Researcher: The target is an HPt domain-containing protein from Bdellovibrionales, and the binder is a nanobody.

Target sequence: MSIDKEIVEDFVSESKTLIEELIDLLESIEGDFSRVHELADYGNNVDRIMGGAKNLALMADGDHALHMISDYAALCKAVGYKASQIKNNEGFFDVCVALLLDATETLEVLLQHIHDPAAKLRQTIPEAFIERLRWVSQQFSDEYSMSVGTGQTESKKMAQSEIDDLLKKLGL

Starting nanobody: QLQLVESGGGLVQAGGSLRLSCTASGSTSLMGWFRQGPGKEREFVAVIRISTGKTYYVDSVKGRFTISRDNAKNTLYLQMNSLKSEDTAVYYCAAFELFGFDELYWGKGTRVTVSS

Folding the sequences together gives this model.
């Protein structure tokens, strides 16, 4: 069973507008830690691409690019939401915004290759980007560990677990 | 909460025809039909994009099945012609968005049995 290429191409075409909006948001807050909470808005907006890809994947084979794109968009969402909670660390905020910009441009590239097999799409993700993503993910985990003695909530712990699970699903 | 109610299933001989109906309490950008045969996973059959009327079919039913919608009644149809034994399944009406949150609605299903 294969999904009709036309509806997939419609999804990609309409996603271009959302990608531009996500990049515009990130660029507008770059360097401005007072707007760190707006990274949750990034997460909410990228969720629209994630949801669309997930729903279309219902009509596709299990190794279709849509499955990987949905998981990748979920990762972008989780990182954005987690980064929106950064406190008193402007340098880390700057790193996260730069990472999300690269991640969002990567999402655009993945969408352009949507007709390629999922394994081939994995190869388009630069190793340097993967190293930065792992480092950022570890910093969220370290922040959680350091915050445990200060009364960190279960929601922060659950958000880090979600990131770790998504990295594993993507083979990252 | 969107509700979907299917009807029109039954027993039919190979080569025969059957029309399924799905009455919906609302609308989404995509509405369609999936099916689940004995011991198989649920599979895509046909979908219509509500805003454009454009239709999409799995290869195995192209030329035999026709999806359509009555906007006034908010009712989705699947006309199934030249039925084969491999079309035997529970048919589910589905509604979901092309963009947006992960919202997916299913009916309870209607059984179609094709005998030879």
């Amino acid at each position: 069973m294969s999904i009709d290429k036309e509806i997939v191409e419609d999804f990609v075409s309409e996603s271009k507008t959302l990608i531009e909006e996500l990049i515009d948001l990130l660029e507008s807050i770059e360097g401005d830690f007072s707007r760190v909470h707006e990274l949750a808005d990034y997460g909410n907006n990228v969720d629209r691409i994630m949801g669309g890809a997930k729903n279309l994947a219902l009509m596709a084979d299990g190794d279709h690019a849509l499955h990987m794109i949905s998981d990748y968009a979920a990762l972008c969402k989780a990182v954005g939401y987690k980064a929106s909670q950064i406190k008193n660390n402007e340098g880390f905020f700057d790193v996260c915004v730069a990472l999300l910009l690269d991640a969002t441009e990567t999402l655009e590239v993945l969408l352009q290759h949507i007709h390629d097999p999922a394994a081939k799409l994995r190869q388009t993700i630069p190793e340097a980007f993967i190293e930065r993503l792992r480092w950022v993910s570890q910093q969220f985990s370290d922040e959680y560990s350091m915050s445990v003695g200060t009364g960190q909530t279960e929601s922060k712990k659950m958000a880090q677990s979600e990131i770790d699970d998504l990295l594993k699903k993507l083979g990252l | 909460q969107l509700q979907l109610v299917e009807s029109g299933g039954g027993l039919v001989q190979a080569g025969g025809s059957l029309r399924l109906s799905c009455t919906a309490s609302g609308s989404t950008s995509l509405m369609g039909w999936f099916r689940q045969g004995p011991g198989k996973e649920r599979e895509f059959v046909a979908v219509i994009r509500i805003s454009t009327g454009k239709t999409y079919y799995v290869d195995s039913v192209k030329g035999r099945f026709t999806i359509s919608r009555d906007n006034a009644k908010n009712t989705l149809y699947l006309q199934m012609n030249s039925l084969k034994s491999e079309d035997t399944a529970v048919y589910y009406c589905a509604a979901f968005e092309l963009f947006g949150f992960d919202e997916l609605y299913w009916g309870k299903g209607t059984r179609v049995t094709v005998s030879s």

How does this design sit?

Modeller: All structures and outcomes here are computed predictions, with no experiments behind them. Numbering runs sequentially along each chain, without an antibody scheme.

The nanobody lies across a mostly helical surface. Its F34, F44, V47, F96 and L104 cover target L58 and M59, while its L30, Y56 and L98 gather around target I7. Binder F99 rests against target F11, E14 and S15, and the E97 backbone hydrogen-bonds to target N55. Binder R49 and K54 form salt bridges with target D10 and E6, respectively.

Researcher: What consequence does L104Q have for binding?

Modeller: Predicted binding becomes much stronger. Glutamine keeps leucine's contact with target L58 and adds a hydrogen bond to target N55. The backbones of binder G100 and F101 also bond to target G52 and N55, and binder F96 reaches target L58. The amide probably helps seat the whole loop. This candidate becomes the parent.

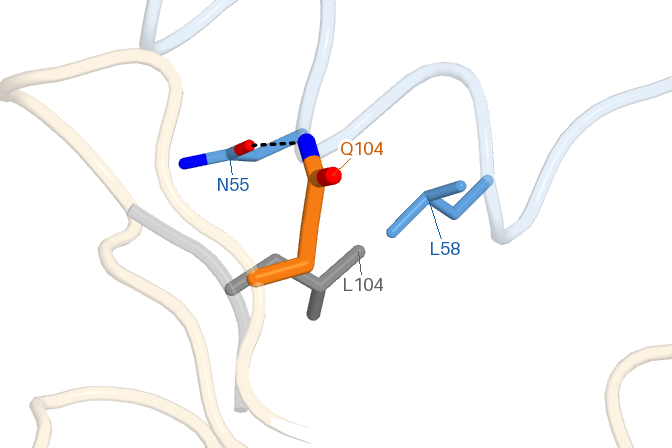
L104Q beside target N55 and L58, with the old side chain gray, the new one orange and target residues blue. Here and below, any dashes link polar atoms that lie close in one sampled model; a bond that most other predictions lack is treated as absent in the text.

Researcher: Is D102S a gain or a loss?

Modeller: A predicted gain. In the parent, aspartate forms a salt bridge with target K54, whereas serine sits against target G51. A small residue may fit better beside that glycine, even though the salt bridge goes, along with binder G100's bond to target G52. The mutation is carried forward.

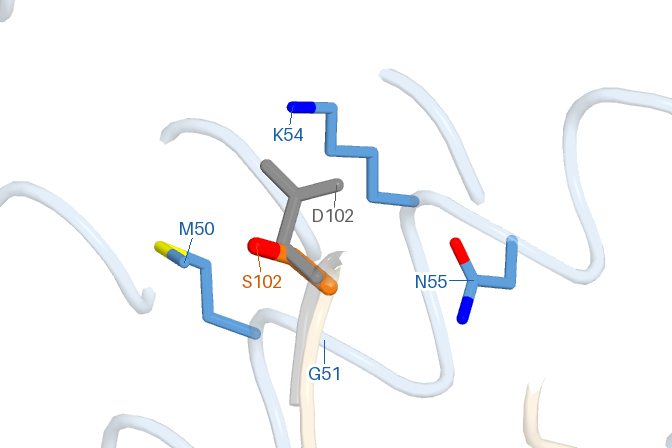
D102S beside target M50, G51, K54 and N55.

Researcher: Is L98V an upgrade?

Modeller: No, a predicted downgrade. Valine retains leucine's contacts with target I7 and L56 and adds target F11, so the contacts alone don't explain it. The parent keeps L98.

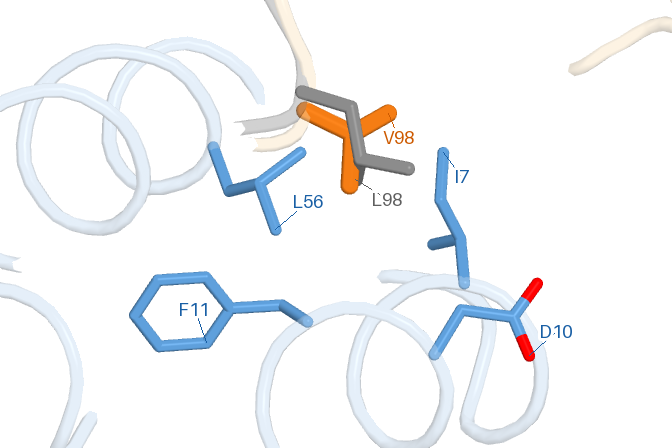
L98V beside target I7, D10, F11 and L56.

Researcher: What is the impact of R49W with L98I?

Modeller: Computed binding strength decreases sharply. Tryptophan trades the salt bridge to target D10 for packing against target I7. Isoleucine leaves target I7 for F11, keeps L56 and makes a backbone bond to target G52. Binder F99 also loses target S15 and I49. Neither mutation can be blamed separately, and both are dropped.

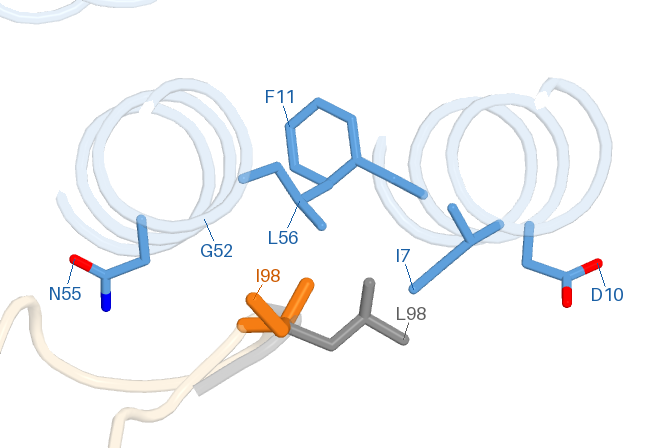
L98I beside target I7, F11, G52 and L56.

Researcher: Before I put R49N on the order sheet, does it hurt binding?

Modeller: Yes, predicted binding suffers. Asparagine is shorter than arginine and uncharged, and it finds no lasting contact to replace the salt bridge with target D10. That pairing seems useful in this parent, which stays as it is.

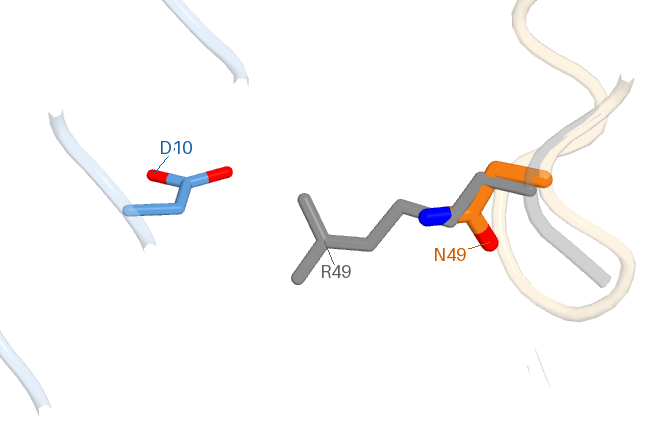
R49N beside target D10.

Researcher: Is F96E with F99N harmful or helpful to the complex?

Modeller: Very harmful, by prediction. In the parent, F96 covers target N55, L58 and M59, and F99 nestles among target F11, E14, S15, L18, R48 and I49. The candidate cannot be placed reliably, so its contacts are unknown. Making both rings polar plausibly removes too much hydrophobic packing, though their shares can't be separated.

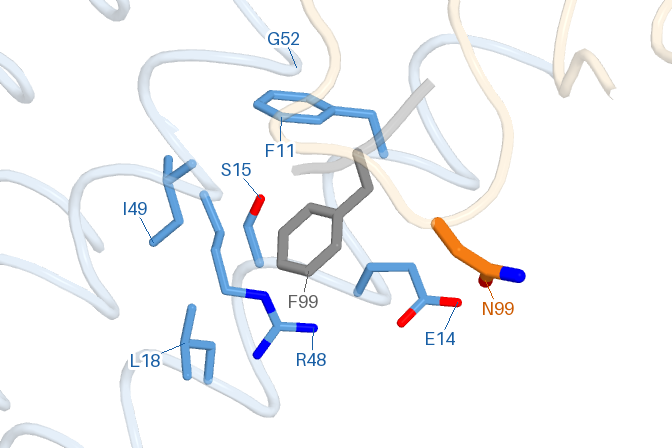
F99N, laid onto the parent's pose, beside target F11, E14, S15, L18, R48 and I49.

Researcher: What does S102L do to binding?

Modeller: Modelled binding becomes much weaker. Leucine lies against target M50 and K54 instead of G51. Binder G100 regains its bond to target G52, but binder F101 loses its bond to target N55, and binder Y56 leaves target M59. The extra bulk may shift the loop.

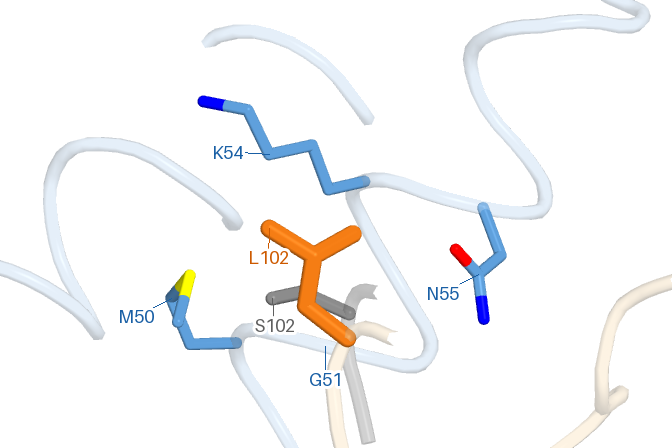
S102L beside target M50, G51, K54 and N55.

Researcher: Would you call R49N with F96N a gain or a loss?

Modeller: A large predicted loss. The mutations remove the charge that paired with target D10 and the ring that covered target N55, L58 and M59. No dependable binding arrangement emerges. R49N alone cost less, which suggests that losing F96 adds to the damage.

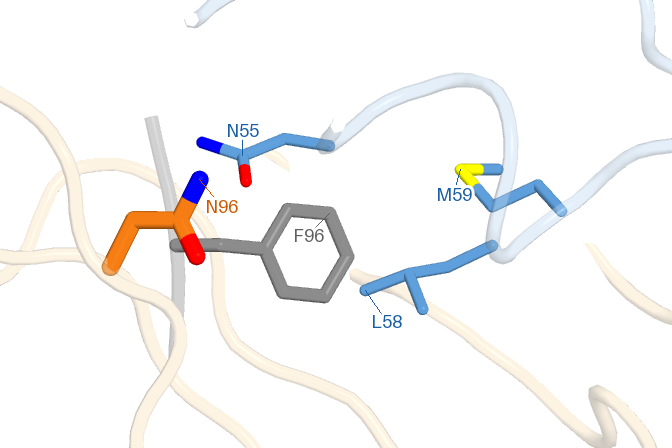
F96N, laid onto the parent's pose, beside target N55, L58 and M59.

Researcher: Does F96Y count as an upgrade?

Modeller: No, it is modelled as a downgrade. Tyrosine still touches target N55 and L58 but loses M59, and the parent's backbone bond from G100 to target R48 disappears. The added hydroxyl may be awkward in this largely nonpolar patch.

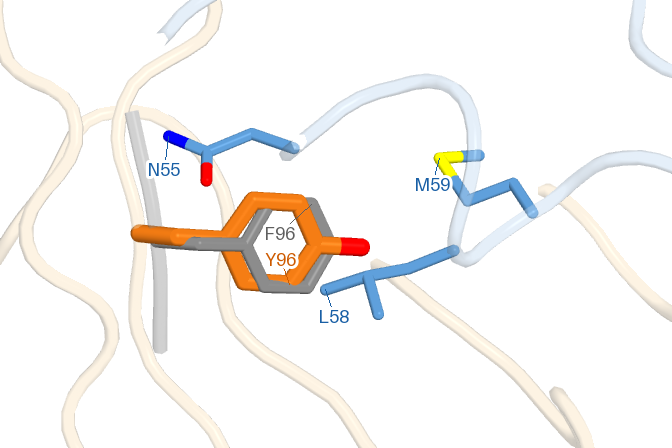
F96Y beside target N55, L58 and M59.

Researcher: Identify the impact of S102Q on binding strength.

Modeller: Predicted strength decreases. Glutamine gives up serine's contact with target G51 to lie along target K54 and hydrogen-bond to it. Aspartate, leucine and glutamine all engage that lysine and all trail serine, so small size appears to matter more than an extra bond.

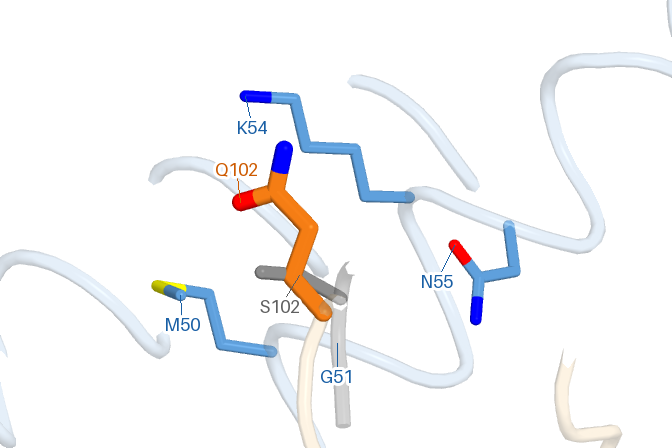
S102Q beside target M50, G51, K54 and N55.

Researcher: Before I order F101A with Q104L, does the pair hurt binding?

Modeller: Yes, binding is expected to suffer badly. Binder F101 had a backbone bond to target N55, while alanine only grazes target G51, G52 and N55. Leucine at 104 keeps target L58 but cannot hydrogen-bond to N55, and binder F96 and W106 both come off target L58. This candidate alone cannot apportion the loss.

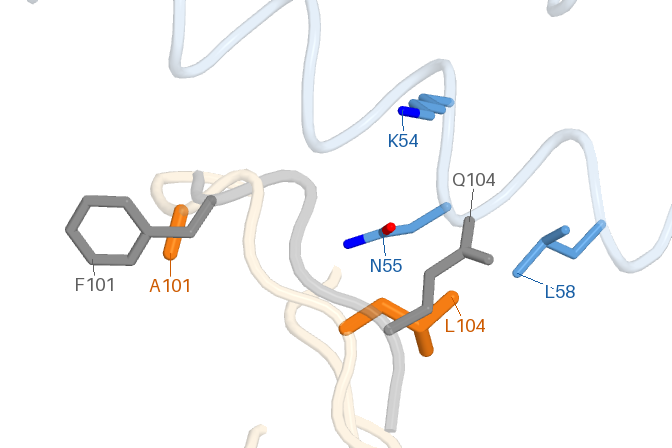
Q104L and F101A beside target K54, N55 and L58.

Researcher: Is Q104L by itself harmful or helpful?

Modeller: Very harmful in the prediction. Target N55 loses its bonds to both binder Q104 and the F101 backbone, and binder F96 and W106 again leave target L58. A new bond from binder D59 to the target M1 backbone doesn't compensate. Reverting 104 is enough for a large loss, which leaves the value of the F101 ring unsettled.

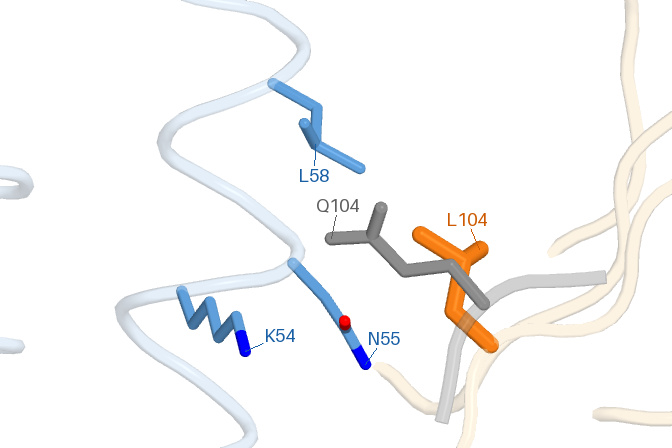
Q104L beside target K54, N55 and L58.

Researcher: What consequence does G100I have?

Modeller: Computed binding becomes much weaker. Glycine bonded backbone to backbone with target R48, whereas isoleucine holds no persistent contact. Its neighbours gain backbone bonds, but binder F99 stops packing against target S15 and R48. The loop probably needs glycine's small size or flexibility here.

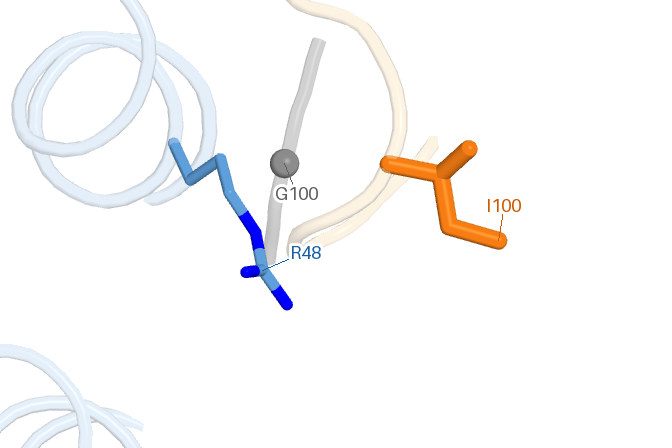
G100I beside target R48.

Researcher: Is Q104Y a gain or a loss, in your view?

Modeller: A large loss, as modelled. Tyrosine touches target N55 and L58, but its hydrogen bond goes to the N55 backbone. Binder F96 loses target L58, binder Y56 loses target M59, and binder R49 switches from target D10 to E14. The bigger ring may displace the nanobody, so hydrogen bonding alone seems insufficient.

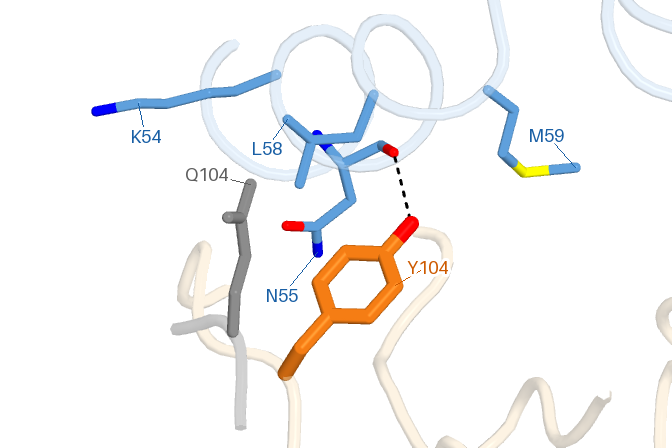
Q104Y beside target K54, N55, L58 and M59.

Researcher: Is R49N with L98P an upgrade?

Modeller: Yes, a predicted upgrade, and it becomes the parent. Asparagine again gives up the salt bridge to target D10, and proline keeps target L56 while losing I7, so the contacts don't explain the gain. Since R49N alone was unfavorable, L98P appears responsible, perhaps because proline stiffens the loop in a suitable shape. Proline alongside the original R49 is untested.

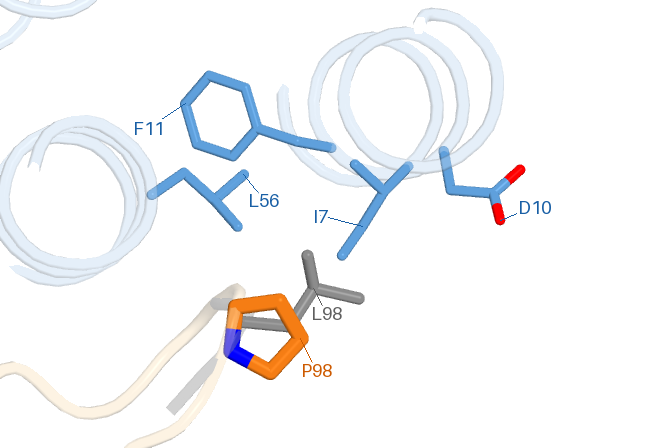
L98P beside target I7, D10, F11 and L56.

Researcher: Which design is best overall?

Modeller: That candidate, carrying R49N, L98P, D102S and L104Q. It is predicted to bind far better than the start, with a confidently modelled interface.

Final nanobody: QLQLVESGGGLVQAGGSLRLSCTASGSTSLMGWFRQGPGKEREFVAVINISTGKTYYVDSVKGRFTISRDNAKNTLYLQMNSLKSEDTAVYYCAAFEPFGFSEQYWGKGTRVTVSS

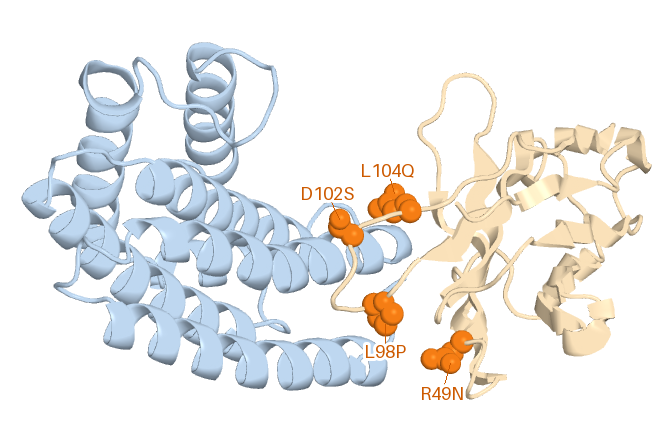
The final complex, with the target pale blue, the binder pale orange and the side chains of R49N, L98P, D102S and L104Q as orange spheres.

Researcher: What does this target want from a binder?

Modeller: The predictions favor phenylalanine at binder 96, over target L58 and M59, and probably at 99, among target F11, L18 and I49, although 99 never changes alone. Between those patches, target N55 takes hydrogen bonds from binder Q104 and the E97 and F101 backbones. Glutamine at 104 does far better than leucine or tyrosine.

For the loop carrying these contacts, they favor glycine at 100, a small serine at 102 and, at least alongside N49, proline at 98. With that proline, a design can do well without the salt bridge to target D10. They argue against polar replacements for the two phenylalanines, even tyrosine at 96, and against valine at 98 or extra bulk at 100 and 102.